Antibody Fv design against a Staphylococcus aureus YbhB/YbcL family Raf kinase inhibitor-like protein

Target sequence: MKINTEFKGNNIPYEYAAGADISDLINGNPIKSFPFEITELPKDTKYLAWSLIDYDAIPVCGFAWIHWSVANVSITGDSISIKADLSRTKGDYVQGKNSFTSGLLAEDFSEIENHYVGPTPPDKDHQYELTAVSYTHL

Starting Fv, numbered sequentially along each chain: VH: QVQLQQPGAELVKPGASVKVSCKASGYTFTLYGTYWVKQRPGQGLEWIGRIFAVSGITNYNQKFKGKATLTVDKSSSTAYMQLSSLTSEDSAVYYCAIGLLYGYNTLSYWGQGTSVTVSS VL: DIVMTQSQKFMSTSVGDRVSVTCKASQNIIYRIAWYQQKPGQSPKALIYSVNNRSSGVPDRFTGSGSGTDFTLTISNVQSEDLAEYFCQQYYSEPHTFGAGTKLELK

Computed backbone of the complex, before any changes:
């Protein structure tokens, strides 16, 4: 299984991150998810899940920051293309809570806590891990 | 209720140092950056620097390097700014403020300010 | 360092008017601008972030606009309690510099 992006230099394009268009912000946070492709899926794969996590957040705020969590994406072949802006697109998949969930923050982020939230690291460029899992049973 | 409590005033002599406290309550201290801002009459607002509570990692406006030192005490949820080698140019109101580390970085909540007076 | 220029130091107005406070950045800051209100003897108060997002508790008569390098805070139907000093701030890169401020005064 291979994750393929069109990102030059493995950088998330600025339009999905700190350089987002104003129309793609909620509470000042980028919410348009980037596109990517998964190929060479194991035989008999039925579903796909992935997460986007910033582990460089640990020295900043004390824990890894979850930017996106998706599960139960249906697969019918050995590859899938994930379109830009999937996070705002309705489908049979589910999106889990990201680290903007309200229990530890003074602000209400309920509008974005189940979505992709693009990188806007407070100090420097961070490395983000996109991790995918394929499975056969819900 | 987010609160940032600062002492109201500090009177100090030239050449001395002063340590201004900023006691935080009503939020998760480690999830926000603590920022320090200087205001002199007619000079507007100057960004001094910020500190991350978890790691103690700082960044300073170059103008304040060597003048200001930012620290935190996580056990008391208190941020500190030490000003060294004080001169009359350091007489000002000093604010602590906080902004969310992830998302937007605006200074959402401000302390009431500490008036530092450097007198000969 | 990014310079934030508020070209008007003072603006005169009357209750009920519409006023616009401008701020120009020395480079493209995209949408990373904030506006603050400061009344005499008080701390700055957050008004607007990310160009056009009102902070909690800020009345609808405060609106923000602009992009890139040119930004505007507009106060419609000015009230007497709006007579204050207004600062822009960029948070595109550290240090997060402020404009010099614009005082709103009664005619």
């Amino acid at each position: 299984m291979k994750i393929n992006t069109e990102f030059k230099g493995n950088n998330i394009p600025y339009e999905y991150a700190a350089g987002a268009d104003i129309s793609d912000l909620i509470n000042g946070n980028p919410i348009k998810s980037f596109p990517f492709e998964i190929t060479e899926l194991p035989k008999d794969t039925k579903y796909l899940a992935w997460s986007l996590i910033d582990y460089d957040a640990i020295p900043v705020c004390g824990f890894a920051w979850i930017h996106w969590s998706v599960a139960n994406v249906s697969i019918t072949g050995d590859s899938i293309s994930i379109k830009a802006d999937l996070s705002r697109t309705k489908g049979d998949y589910v999106q889990g809570k990201n680290s903007f969930t309200s229990g530890l923050l003074a602000e209400d982020f309920s509008e974005i806590e189940n979505h992709y939230v693009g990188p806007t690291p407070p100090d420097k460029d961070h490395q983000y891990e996109l991790t995918a899992v394929s499975y056969t049973h819900l | 209720q987010v609160q940032l409590q600062q002492p109201g005033a500090e009177l100090v002599k030239p050449g001395a140092s002063v340590k201004v406290s900023c006691k935080a309550s009503g939020y998760t201290f480690t999830l926000y950056g603590t920022y320090w801002v200087k205001q002199r009459p007619g000079q507007g607002l100057e960004w001094i620097g910020r500190i991350f509570a978890v790691s103690g990692i700082t960044n300073y406006n170059q103008k304040f390097k060597g003048k200001a030192t930012l620290t935190v005490d996580k056990s008391s949820s208190t941020a500190y700014m030490q000003l060294s080698s004080l001169t009359s140019e350091d007489s000002a109101v000093y604010y602590c403020a906080i902004g969310l580390l992830y998302g937007y970085n605006t200074l959402s909540y401000w302390g009431q300010g500490t008036s530092v007076t450097v007198s000969s | 360092d990014i310079v934030m220029t508020q070209s008007q130091k003072f603006m005169s107005t009357s209750v009920g008017d519409r006023v616009s406070v401008t701020c120009k950045a020395s480079q493209n800051i995209i949408y990373r601008i904030a506006w603050y209100q400061q009344k005499p003897g008080q701390s700055p108060k957050a008004l607007i972030y990310s160009v056009n997002n009102r902070s909690s508790g800020v009345p609808d008569r405060f609106t923000g606009s602009g992009s890139g390098t040119d930004f505007t805070l507009t106060i419609s139907n000015v009230q007497s309690e709006d007579l204050a000093e207004y600062f822009c701030q960029q948070y595109y890169s550290e240090p997060h510099t402020f404009g010099a401020g614009t005082k709103l005064e009664l005619k």

All structures and binding effects described here were predicted by computation, not measured in a laboratory.

The first design carried VH R50T + I57L, in CDR-H2. R50 had grazed target D123, and I57 had no steady contact. Against the starting Fv, it likely tied on binding. T50 made no lasting contact, and L57 only brushed target P59, V60 and D123. Both positions seemed peripheral, and the start remained the working design.

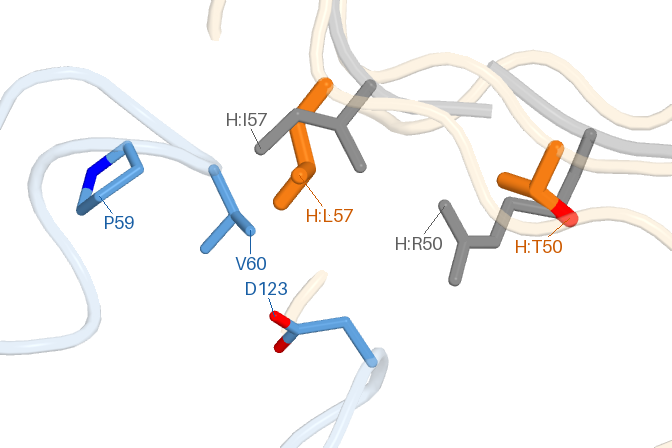
VH R50T + I57L near target P59, V60 and D123, with old side chains gray, new ones orange and target residues blue. Here and below, any dashes link polar atoms that lie close in one sampled model; some don't hold up in repeat predictions, and the text doesn't count them.

Next came VH Y32F + Y109W. Y32, in CDR-H1, had hydrogen-bonded to target E107 and the A106 backbone, while Y109 in CDR-H3 barely reached E107. The predicted verdict was an equivalent binder, and neither replacement was kept. F32 packed on A106, and W109 had no steady partner. VH Y104 gained a hydrogen bond to E107, perhaps offsetting the lost hydroxyl.

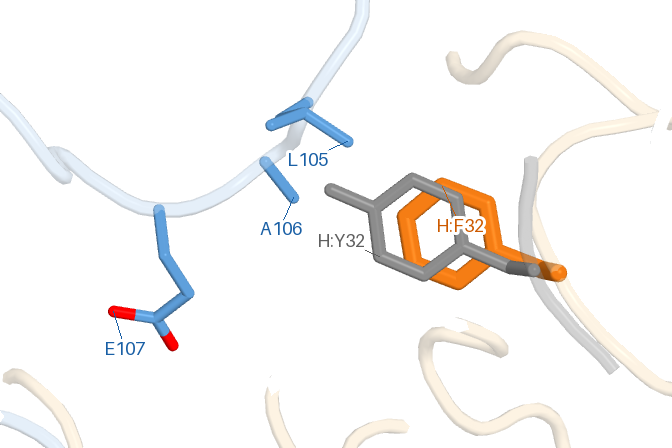
VH Y32F beside target L105, A106 and E107.

VH Y104F + VL Y49F removed hydroxyls from a CDR-H3 tyrosine resting on target F109 and a framework tyrosine resting on target N27. The pair was expected to leave binding as it was, and was set aside. F49 still packed on N27, while F104 left F109 and just touched N27. Neither hydroxyl appeared essential.

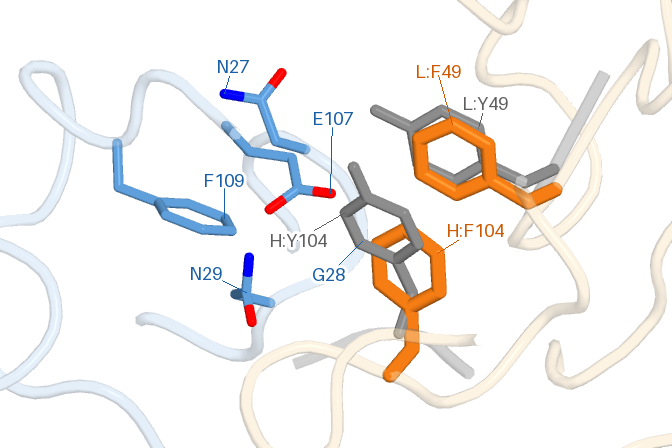
VH Y104F + VL Y49F with target N27, E107 and F109.

In VH T30V + VL N52M, the CDR-H1 threonine had lightly touched target V60 and C61, and the CDR-L2 asparagine target I22. Modelled binding stayed about the same, so the working design stood. V30 remained marginal and M52 packed on I22. Extra hydrophobic surface at these edges apparently added little.

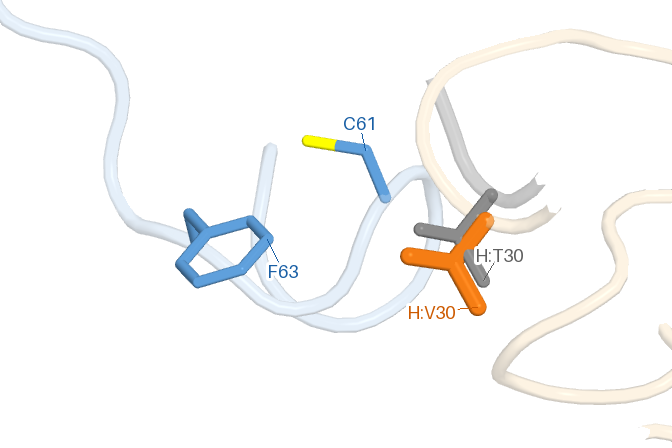
VH T30V near target C61 and F63.

VH V54F + N105R changed a CDR-H2 valine lying on target V60, C61 and G62, and a CDR-H3 asparagine grazing target P122. This design likely won on binding and became the working design. F54 extended the packing to target P59, while R105 packed on P122 and hydrogen-bonded to the target T120 backbone. A broad ring plausibly suited that largely nonpolar patch, although either replacement could have supplied the gain.

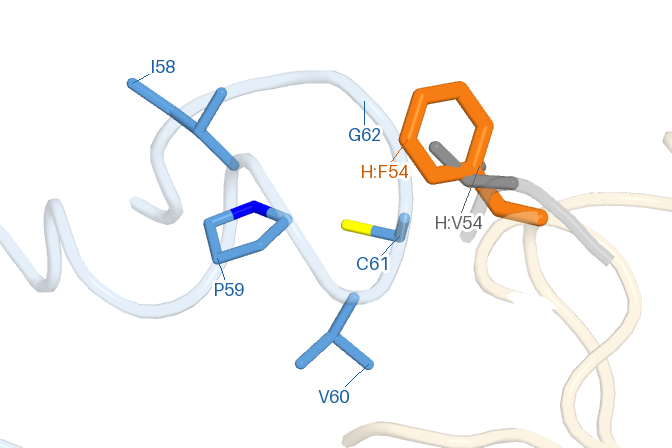
VH V54F against target P59, V60, C61 and G62.

VH Y102F + Y104L altered CDR-H3. Y102 had hydrogen-bonded to target D54 and packed on A57, W65 and P122, while Y104 lay on target F109. The prediction was an improved binder, and both were carried forward. F102 gave up the hydrogen bond but added target C61 and F100 to its packing. L104 packed on target A18, L25 and T120 and formed a backbone-to-backbone hydrogen bond with G28. Phenylalanine may have settled better among hydrophobic neighbours, and leucine may have fitted where neither aromatic residue had, but their contributions were not separated.

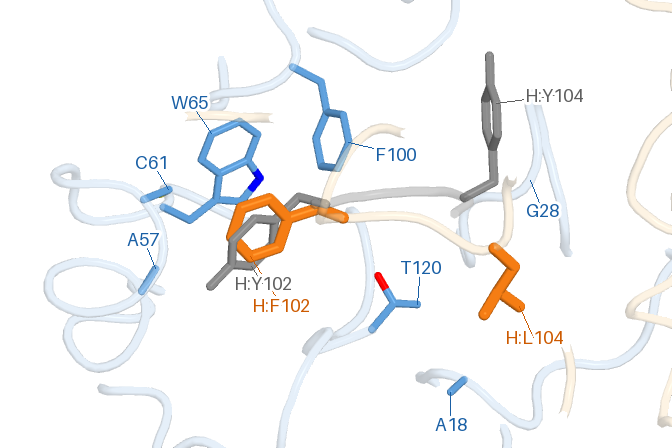
VH Y102F + Y104L among target A18, G28, A57, C61, W65, F100 and T120.

VH L101T + L104I replaced the leucine touching target P122 and the one spanning target A18, L25, G28 and T120. The pair was expected to weaken binding and was dropped. T101 still met P122, but I104 merely packed on G28, without the backbone hydrogen bond. Branching close to the backbone may have fitted poorly at 104, though the more polar threonine could also have cost something.

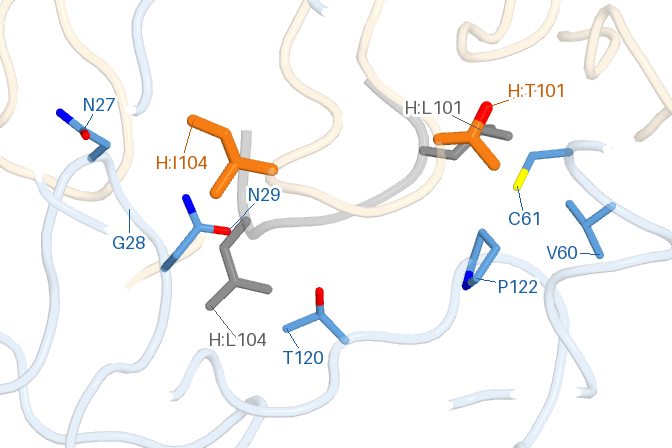
VH L101T + L104I near target G28, T120 and P122.

VH Y32N + F102N changed the tyrosine bonded to target A106 and E107 and the phenylalanine among target A57, C61, W65, F100 and P122. Predicted binding was far weaker than for the working design, which was retained. The Fv shifted on the target, N32 lost steady contact, and N102 moved to target E107 and F109. A small polar amide was probably a poor substitute for a ring in that hydrophobic pocket, with the loss at 32 a possible further cause.

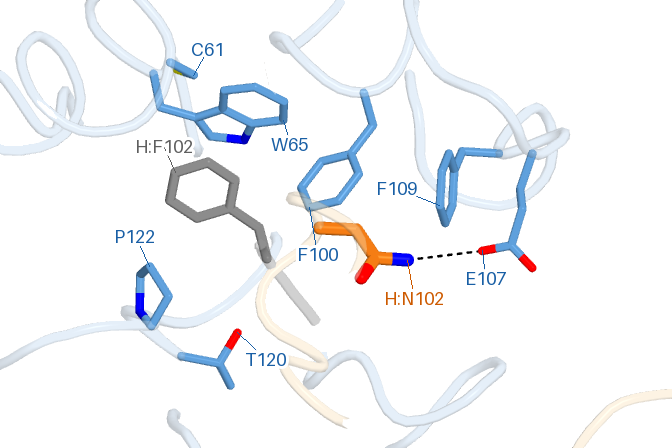
VH F102N with target C61, W65, F100, E107, F109 and P122.

VH Y32V + F54M + R105L replaced that same tyrosine, the ring covering target P59 through G62, and the arginine, which by then lay on target E107 and F109. The design likely lost on binding by a wide margin and was discarded. V32 had no stable contact, M54 held only target C61 and G62, and L105 packed on target P122. Losing two rings and a positive charge near E107 could explain the drop, but no single cause was isolated.

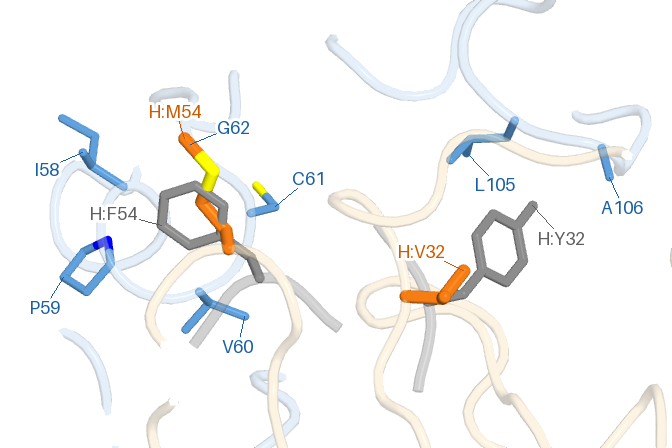
VH Y32V + F54M near target P59 through G62, L105 and A106.

The next design combined VH L31Y + F102L + VL Y31T. VH L31 had packed on target C61, F63, W65, L104 and L105, F102 filled its pocket, and VL Y31 in CDR-L1 touched target I22. The computed verdict was a badly impaired binder, and nothing was kept. The new VH Y31 lost C61 and W65, L102 retained only W65 and P122, and VL T31 touched target L25. Hydrophobicity alone seemed insufficient here, and shape probably mattered too.

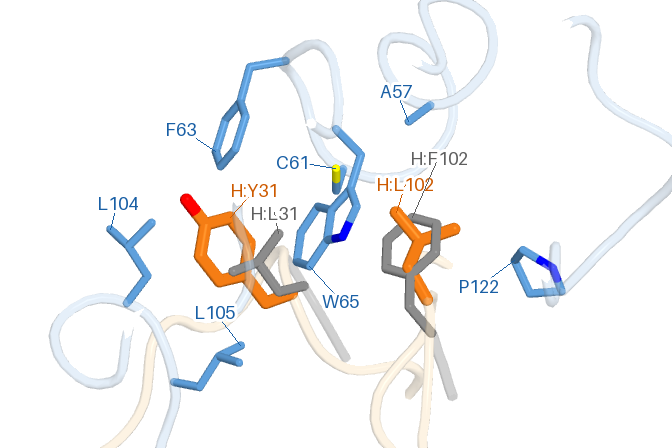
VH L31Y + F102L among target A57, C61, F63, W65, L104, L105 and P122.

In VL N52S + Y91L + E94D, N52 had grazed target I22, and the two CDR-L3 residues had no steady contact. The set was expected to weaken binding and was rejected. None of the new residues held the target, yet VH L31, L104 and R105 lost packing on target W65, A18 and E107, respectively. The effect may have been indirect, through support of the heavy-chain loops.

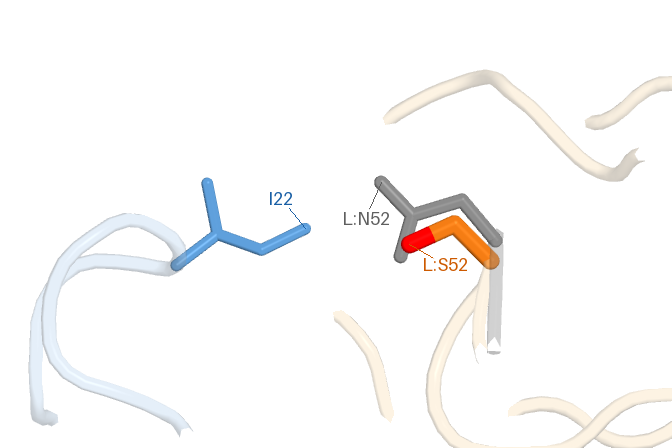
VL N52S near target I22.

VH G103F + VL Y49W changed a CDR-H3 glycine whose backbone bonded to target T120, and the tyrosine on target N27. Modelled binding was much weaker, and the working design was unchanged. F103 packed on target N27, N29 and F109, and W49 bonded to the N27 backbone. However, VH F102 lost target F100, and VH L104 lost its bond to target G28. The added bulk may have distorted the loop, outweighing the new contacts.

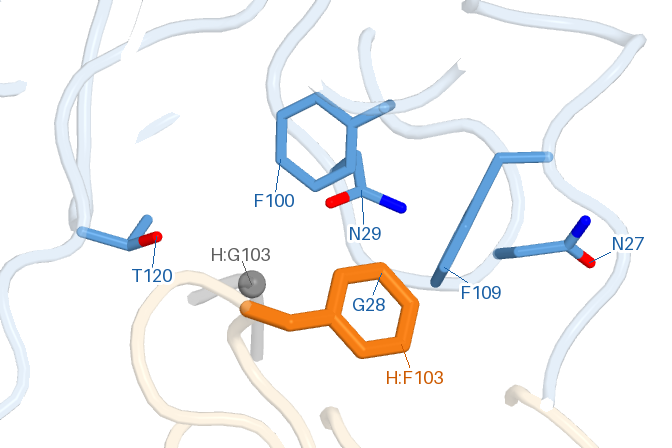
VH G103F among target N27, G28, N29, F109 and T120.

VH L100I + VL N52S + N53S replaced a CDR-H3 leucine on target L105 and F109, and CDR-L2 asparagines brushing target I22 and N27. It likely won on binding and became the working design. I100 kept the same partners, and the serines made little or no contact. Elsewhere, VH V2 packed on target A106 and VH Y109 bonded to its backbone, suggesting better seating at that edge. N52S had also appeared in a design predicted to be weaker, so its own value remained unclear.

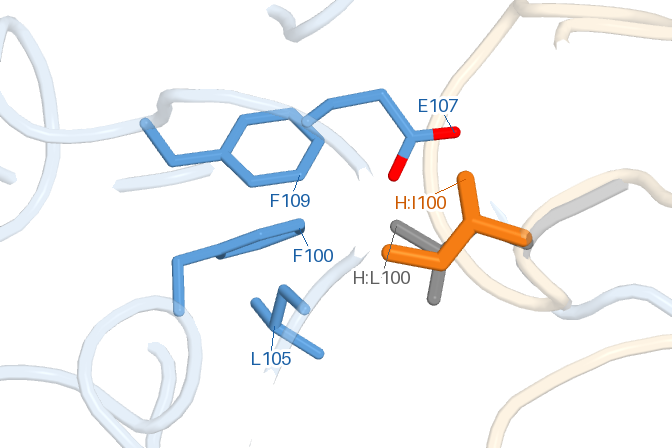
VH L100I beside target F100, L105, E107 and F109.

VH I100L + VL Y49K restored leucine at the position touching target L105 and F109, and replaced the ring on target N27. The prediction was an impaired binder, so both were dropped. L100 packed on target F100 and F109, and K49 still met N27, but VH L104 lost its hold on target A18, G28 and T120. Either replacement might have unsettled CDR-H3.

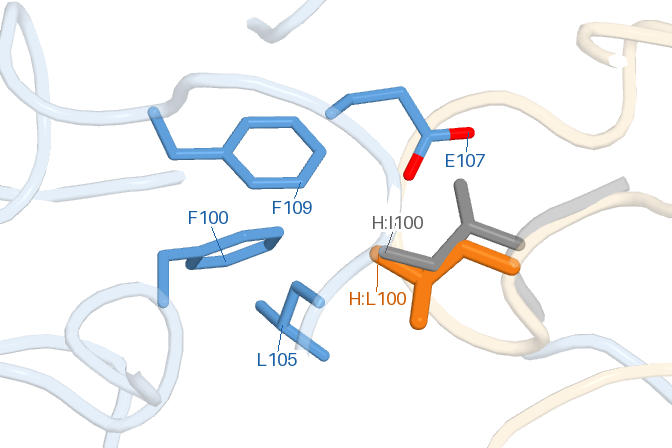
VH I100L beside target F100, L105, E107 and F109.

VH G33A + A53T changed residues in CDR-H1 and CDR-H2 with no steady target contact. The pair was expected to improve binding and was carried forward. Neither new residue engaged the target, so contacts did not explain the result. Slightly larger side chains may have steadied the loops.

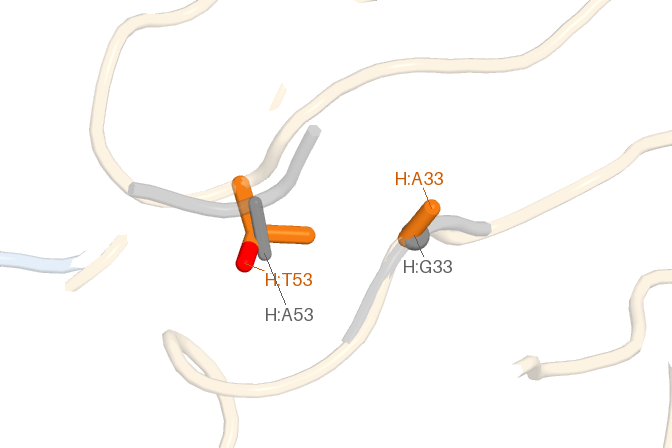
VH G33A + A53T, with no target residue close enough to be drawn.

In VH S55G + VL H96G, the CDR-H2 serine had skimmed target P59 and V60, and the CDR-L3 histidine had no steady contact. Predicted binding was weaker than for the working design, and the pair was discarded. Neither glycine made substantial contact, while VH V2, Y27 and Y32 lost packing on target A106. Added flexibility or lost internal support was a possible cause.

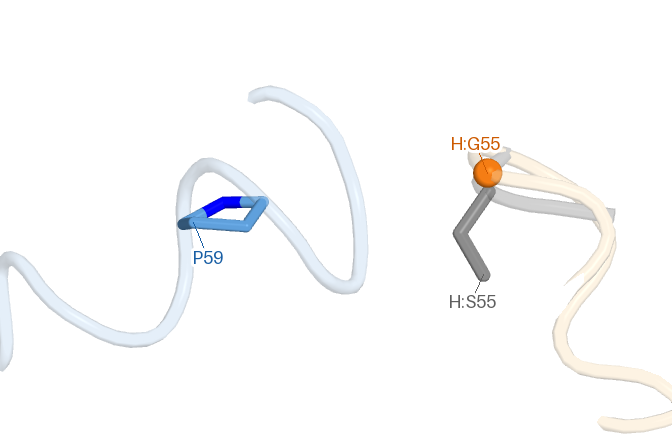
VH S55G near target P59.

The best design therefore carried VH G33A + A53T + V54F + L100I + Y102F + Y104L + N105R and VL N52S + N53S. It was predicted to bind far better than the start, with a confidently modelled interface.

Final sequence: VH: QVQLQQPGAELVKPGASVKVSCKASGYTFTLYATYWVKQRPGQGLEWIGRIFTFSGITNYNQKFKGKATLTVDKSSSTAYMQLSSLTSEDSAVYYCAIGILFGLRTLSYWGQGTSVTVSS VL: DIVMTQSQKFMSTSVGDRVSVTCKASQNIIYRIAWYQQKPGQSPKALIYSVSSRSSGVPDRFTGSGSGTDFTLTISNVQSEDLAEYFCQQYYSEPHTFGAGTKLELK

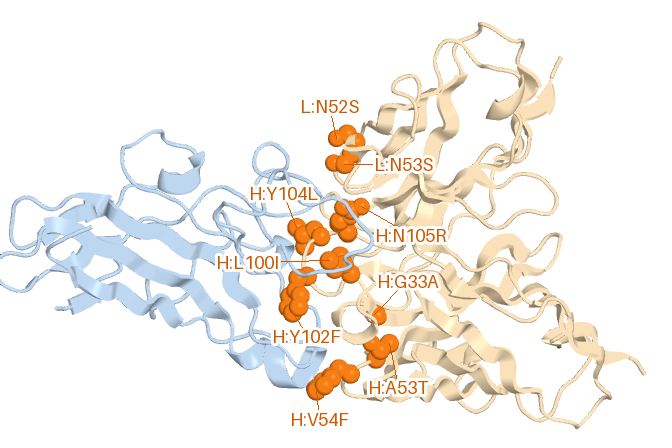
The final complex, with the target pale blue, the Fv pale orange and side chains that differ from the start as orange spheres.

Overall, the predictions favored a well-fitted hydrophobic interface carried mainly by VH, though every inference came from grouped replacements. They favored VH F102 among target A57, C61, W65 and P122, VH L31 on target C61, F63 and W65, and VH F54 over target P59 through G62. In the rest of CDR-H3, they favored aliphatic residues at 100 and 101 against target F109 and P122, glycine at 103 bonding to T120, leucine at 104 beside A18 and G28, and arginine at 105 near E107. Tyrosine or phenylalanine suited both VH 32, by target A106, and VL 49, on target N27, while VL Y31 covered target I22 and L25.

The predictions disfavored designs with nonaromatic residues at VH 32 or 102, extra bulk at VH 31 or 103, isoleucine at VH 104, or tryptophan or lysine at VL 49. They also suggested care with residues that never held the target: the design with VH A33 and T53 fared better, and both designs altering CDR-L3 fared worse.